User: The target is a secreted protein from Mycobacteriaceae, possibly a single domain of it: MTGMGRITAALLATASTATLTLALAPAAEAAPHQVKYVISSDRDFLSQTLVLQNEPPSKSAYDTESSKYLVRNSTRIAPDAPFVVETTLNDPTQWAYVSASAAAKAVTGAPVFHCEVYVDGALATQADGETAVTCSLRQW

The starting nanobody is: QLQLVESGGGLVQAGGSMRLSCAASGTIKSSIVGWHRQAPGKQRELVAKIFYSHTVYDDSVKGRFTISRDNTKNTVYLQMNSLKVEDTAVYYCAARGLGGSSEEYWGQGTQVTVSS

How does it sit?

Advisor: Every structure and binding change here is computed, not measured. Numbering runs sequentially along each chain, without an antibody scheme.

In the binder's CDR2, Phe51 lies against target Ser40, Ser41, Asp42, Val112 and His114, mostly strand residues. Tyr52 meets target His114, Ser53 hydrogen-bonds to target Asp128 through backbone and side chain, and His54 rests on target Val112 and Glu130. In CDR1, Lys29 pairs with target Glu116 and Tyr118, while Ile32 touches target loop residues Asp42 and Pro79. CDR3's Ser102 meets target Asp80.

Each mutant is compared with the template, the best design so far.

User: How does K49S change binding?

Advisor: It erodes predicted binding. Binder Lys49, in CDR2, only grazes target Asp42, but its positive charge may suit that acid. The serine mutant cannot be placed reliably.

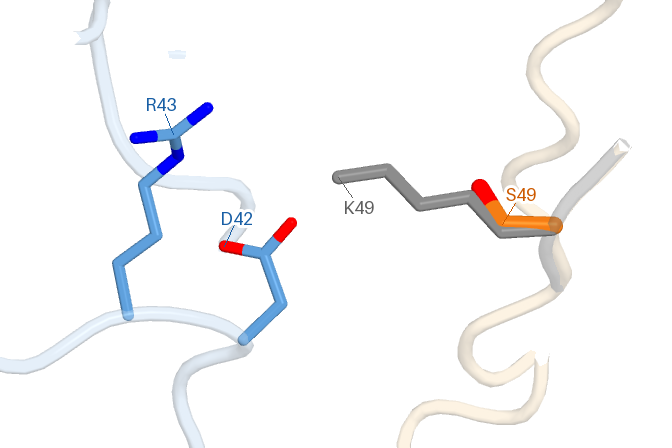
K49S overlaid on the template's pose near target Asp42 and Arg43, with the old side chain gray, the new orange and target residues blue. Only one of the repeated predictions is pictured each time, with dashes for its possible hydrogen bonds; a bond that most other predictions lack is treated as absent in the text.

User: Is binding better after S53R, or not?

Advisor: No, it's predicted to be worse. Arginine removes the binder hydroxyl that bonds to target Asp128, but without a dependable pose the cause is uncertain.

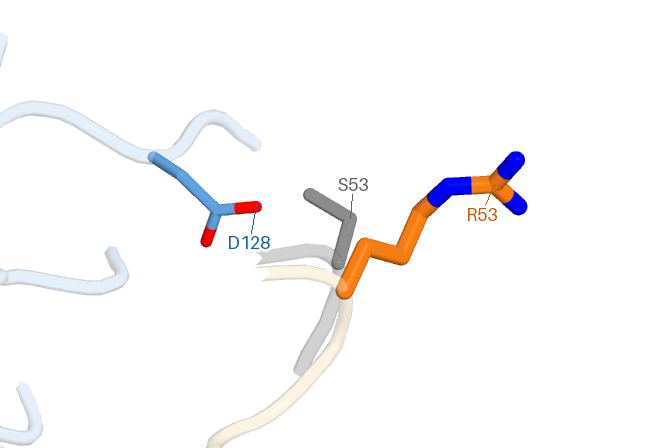
S53R beside target Asp128.

User: Suppose H54R/G97Y were present. Would this be a poorer binder?

Advisor: Yes, a poorer one in the predictions. Binder His54 lies on target Val112 and Glu130, and Gly97 in CDR3 skims target Pro79. Either larger replacement might fit badly, and no clear pose emerges.

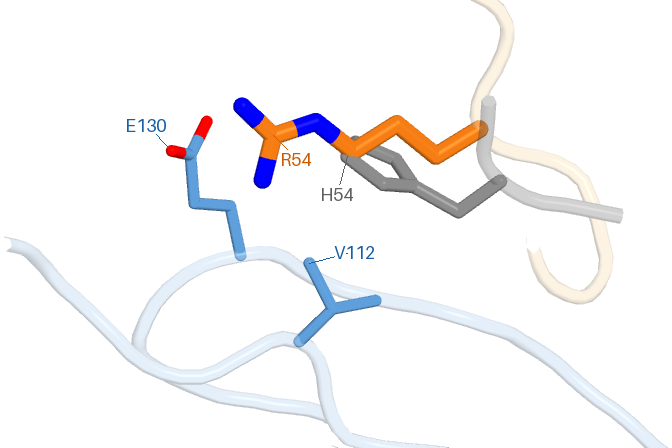
H54R beside target Val112 and Glu130.

User: Does I32F/H54L impair binding?

Advisor: Yes, predicted binding is severely impaired, with no trustworthy placement. Phenylalanine may crowd target Asp42 and Pro79, while leucine offers target Glu130 no polar partner. Their effects cannot be separated.

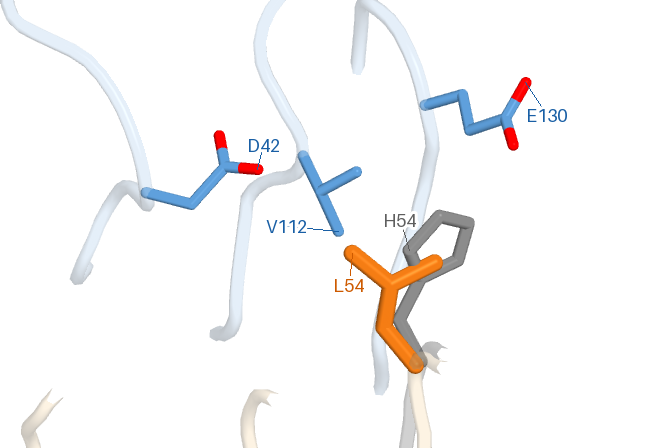
H54L overlaid on the template's pose, with target Asp42, Val112 and Glu130.

User: Say whether V56E raises binding.

Advisor: It does, by prediction, and this mutant becomes the template. Binder Val56, in CDR2, has no lasting contact. Glu56 sits near target Asp42, normally an unfavorable pairing, but binder Lys49 gains a salt bridge to that aspartate. The glutamate may help position the lysine.

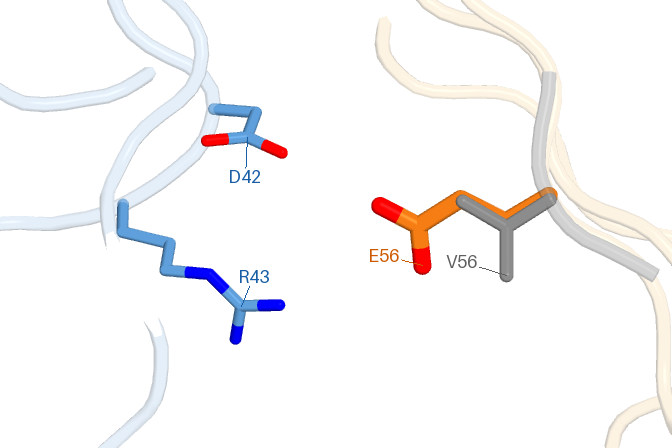
V56E near target Asp42 and Arg43.

User: Tell me whether Y52N affects binding.

Advisor: It seems to: modelled binding weakens sharply. The binder loses the ring lying against target His114 and finds no convincing pose. Small, polar asparagine probably cannot replace that broad surface.

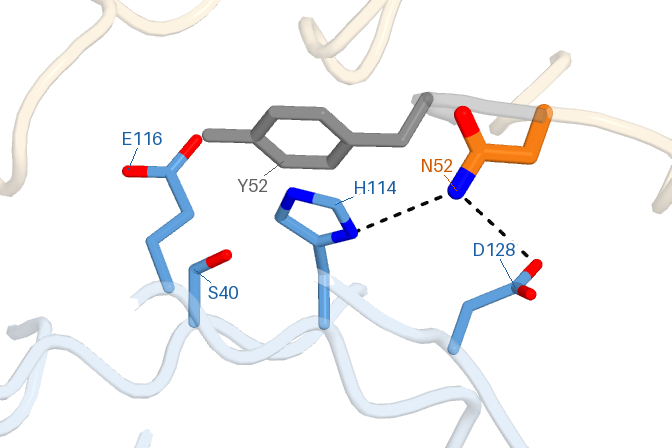
Y52N with target Ser40, His114, Glu116 and Asp128.

User: Explain briefly how F51R changes binding.

Advisor: It greatly erodes predicted binding. Binder Phe51 spans target Ser40, Ser41, Asp42 and Val112. The mutant's placement is unresolved, but a flexible, charged chain is probably costly to bury there.

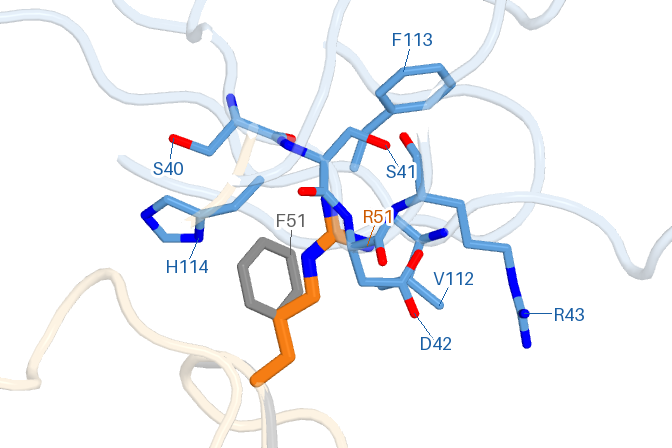
F51R overlaid on the template's pose, with target Ser40 to Arg43 and Val112 to His114.

User: Is binding better after Y52F/S101D?

Advisor: Better, yes, as computed, and both mutations join the template. Binder Phe52 still meets target His114, so the hydroxyl seems dispensable. In CDR3, Ser101 brushes target Asp80, whereas Asp101 has no stable partner. Binder Arg96 and Leu98 now settle against target Pro79, and binder Gly99 bonds to it backbone to backbone. Neither mutation alone can be credited.

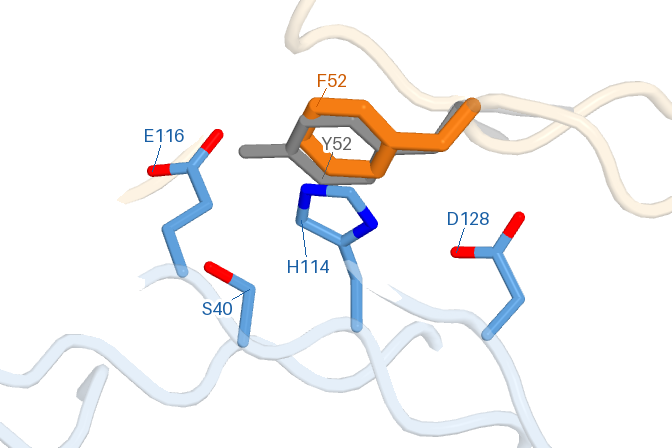
Y52F with target Ser40, His114, Glu116 and Asp128.

User: Would F52N/H54Y make it a poorer binder?

Advisor: Yes, a far poorer one by prediction. Binder Asn52 trades ring packing on target His114 for contact and a hydrogen bond with target Asp128. Binder Tyr54 stays on target Val112 and Glu130 but lacks histidine's hydrogen bond to the latter. The pose shifts, breaking the Ser53 backbone bond and the Leu98 contact on the binder. New contacts, including binder Ser30 with target Gln126, apparently don't compensate.

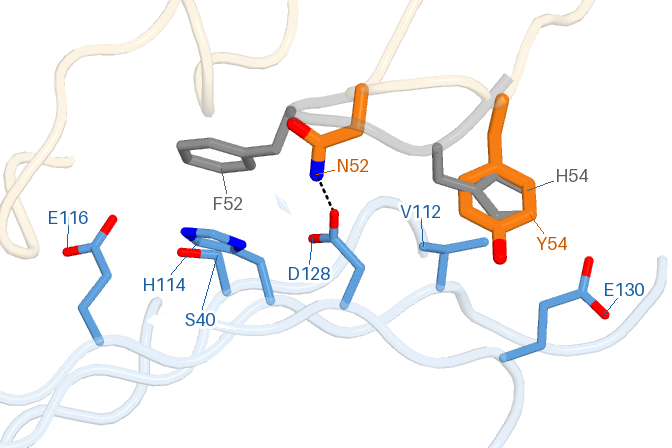
F52N/H54Y with target Ser40, Val112, His114, Glu116, Asp128 and Glu130.

User: Does S102G impair binding?

Advisor: Yes, modelled binding is impaired. Binder Ser102 rests against target Asp80, which glycine hardly reaches. Added flexibility may also loosen CDR3.

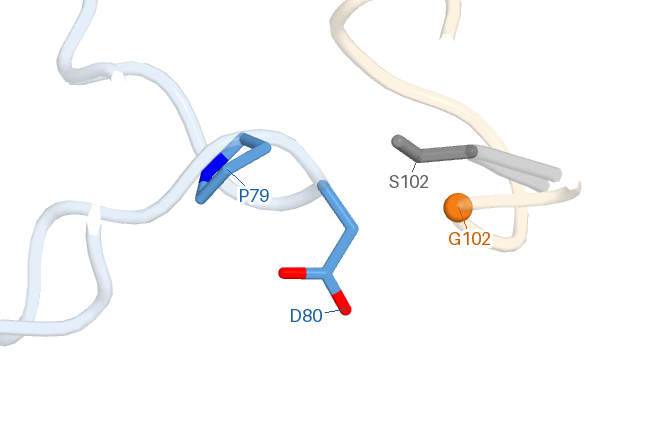
S102G beside target Pro79 and Asp80.

User: Say whether L98I/G99N raises binding.

Advisor: It doesn't; it lowers predicted binding. Binder residue 98 moves from target Pro79 to target Ser40, and Asn99 loses glycine's backbone bond, only brushing target Pro79 and Pro82. Binder His54 also loses its bond to target Glu130. Either mutation could be reshaping CDR3.

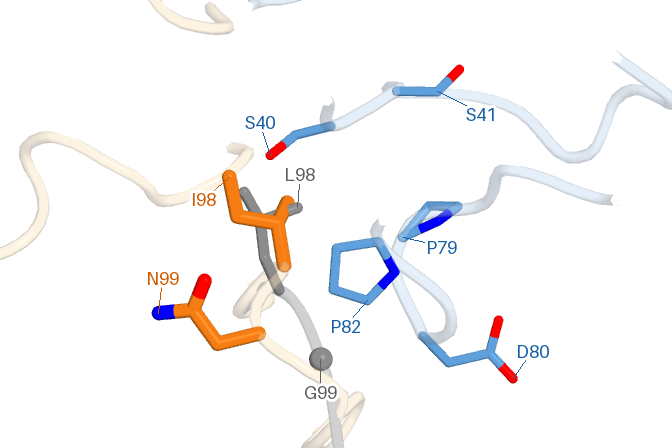
L98I/G99N with target Ser40, Ser41, Pro79, Asp80 and Pro82.

User: Tell me whether F52A/E56Y affects binding.

Advisor: It seems to: predicted binding weakens greatly, leaving no reliable pose. The binder gives up both its ring against target His114 and a salt bridge that Glu56 makes with target Arg43 in this template. Both losses may matter.

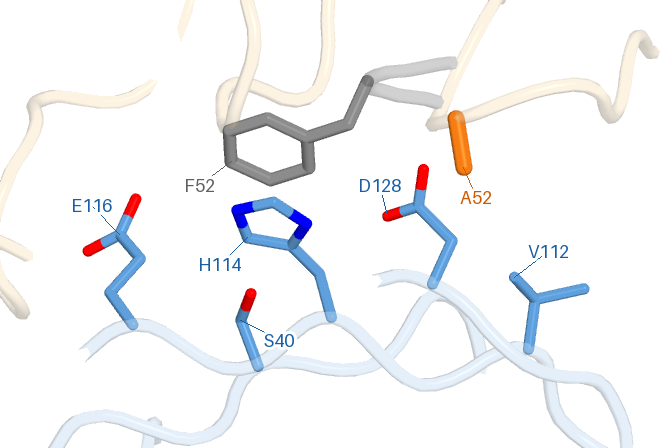
F52A with target Ser40, Val112, His114, Glu116 and Asp128.

User: How does H54V change binding?

Advisor: It erodes computed binding heavily. Valine keeps target Val112 and touches target Asp128, but loses histidine's packing and hydrogen bond with target Glu130. The binder's Lys49 salt bridge and Ser53 backbone bond also go, although Lys29 regains target Glu116 and Tyr118. Hydrophobic contact alone seems insufficient here.

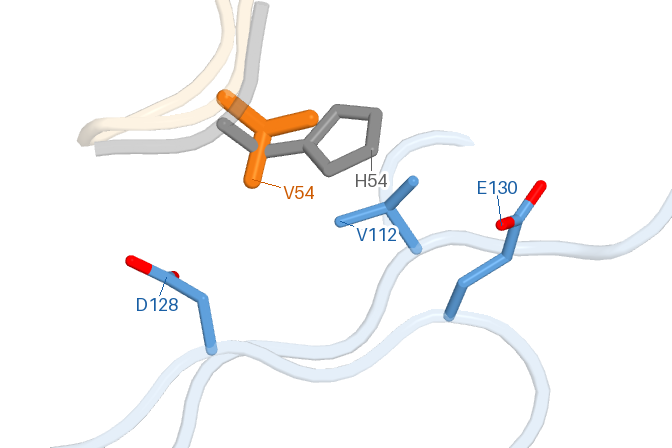
H54V with target Val112, Asp128 and Glu130.

User: Is binding better after S53I, or not?

Advisor: No, it's predicted to be much worse. Binder Ile53 keeps the backbone bond to target Asp128 but puts hydrocarbon against the acid in place of a hydrogen-bonding hydroxyl, probably a poor exchange. Binder Leu98 and Gly99 also let go of target Pro79.

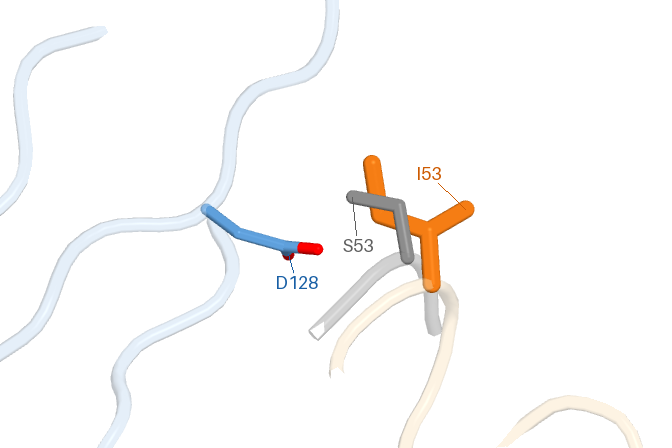
S53I beside target Asp128.

User: Suppose K49E were present. Would the binder be poorer?

Advisor: Yes, far poorer, as modelled. Binder Lys49 forms a salt bridge with target Asp42 despite target Arg43 nearby. Glutamate holds no steady contact, plausibly because the aspartate repels it. The pose moves, and the binder loses the His54 bond to target Glu130 and the Arg96 contact with target Pro79.

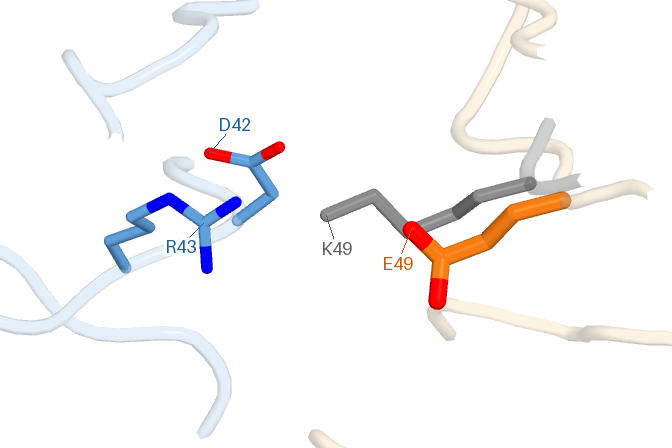
K49E near target Asp42 and Arg43.

User: Does S53R/G100Y impair binding?

Advisor: No; predicted binding is about the same, and the template stays. Binder Arg53 keeps only the backbone bond to target Asp128, His54 loses its bond to target Glu130, and CDR3 residue 100 skims target Asp80 either way. S53R alone fares worse on the starting design, so Tyr100 or the newer template may offset it; the contacts don't show how.

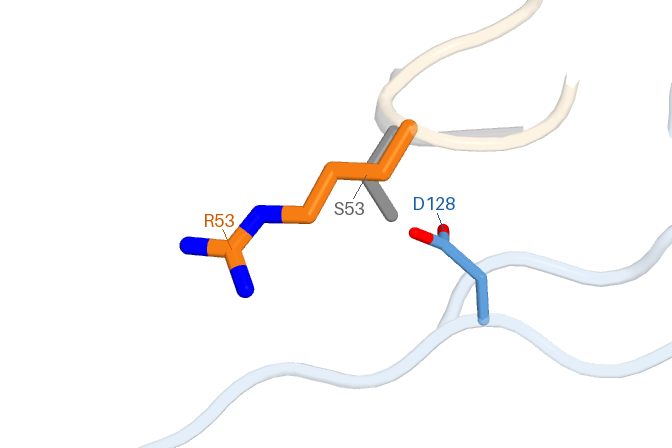
S53R beside target Asp128.

User: Say whether G97P raises binding.

Advisor: It does in the predictions, and this becomes the template. Binder residue 97 only grazes target Pro79 before and after, but binder Ser102 now rests on that proline too. Pro97 may stiffen CDR3 in a useful shape.

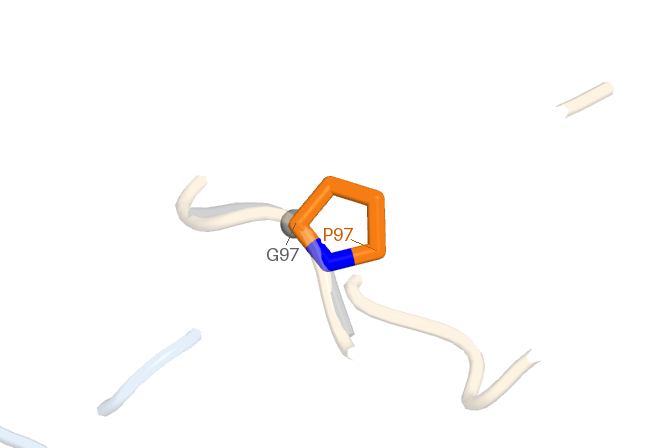
G97P, with no target residue close enough to draw.

User: Tell me whether I32S/T55A affects binding.

Advisor: It seems to: computed binding weakens markedly. Binder Ile32 lies against target Asp42 and Pro79, whereas serine just brushes the aspartate, and binder Phe51 loses target His114. CDR2 residue 55 has no persistent contact either way, which points toward I32S, though an indirect effect of T55A remains possible.

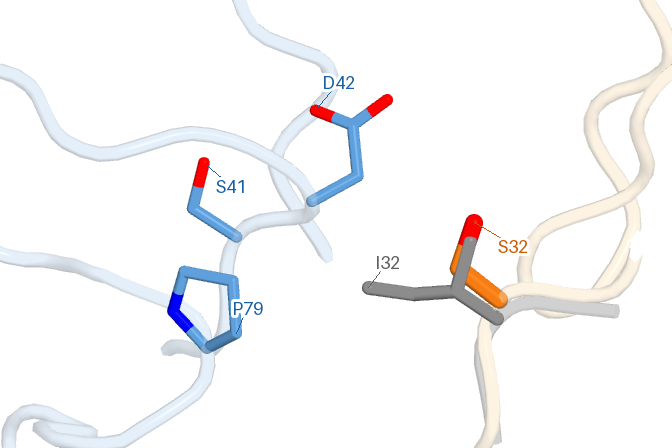
I32S with target Ser41, Asp42 and Pro79.

User: Which design is best overall?

Advisor: The one carrying V56E/Y52F/S101D/G97P. It has a confidently modelled interface and is predicted to bind far better than the start: QLQLVESGGGLVQAGGSMRLSCAASGTIKSSIVGWHRQAPGKQRELVAKIFFSHTEYDDSVKGRFTISRDNTKNTVYLQMNSLKVEDTAVYYCAARPLGGDSEEYWGQGTQVTVSS

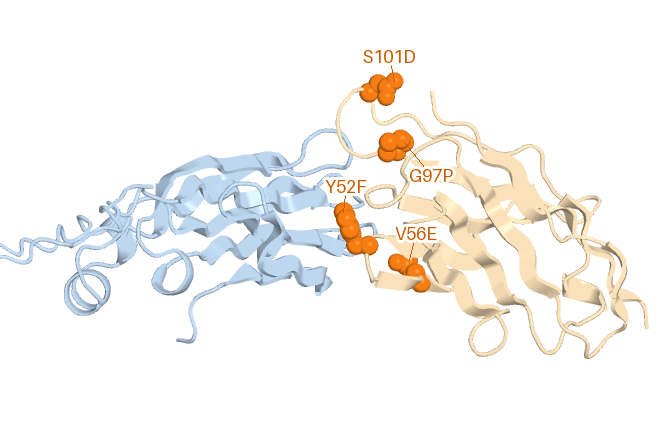
The whole final complex, with the target pale blue, the binder pale orange and side chains that differ from the start as orange spheres.

User: What does this target want from a binder?

Advisor: The predictions favor a CDR2 with aromatic rings at 51 and 52, covering the target strands around Ser40, Val112 and His114. Around them, they favor partners for the target's acids: binder Lys49 for Asp42, binder Ser53 for Asp128 and binder His54 for Glu130, with binder Glu56 apparently supporting the lysine.

At the target's Pro79 and Asp80 loop, they favor the binder's hydrophobic Ile32 and a CDR3 carrying Pro97, Leu98, Gly99 and Ser102, where loop shape seems to matter alongside direct contact.

They argue against small or charged replacements for the binder's rings, removing or reversing the charge at 49, replacing His54, putting a hydrophobic chain at 53, and trimming the side chain at 102 or, probably, 32.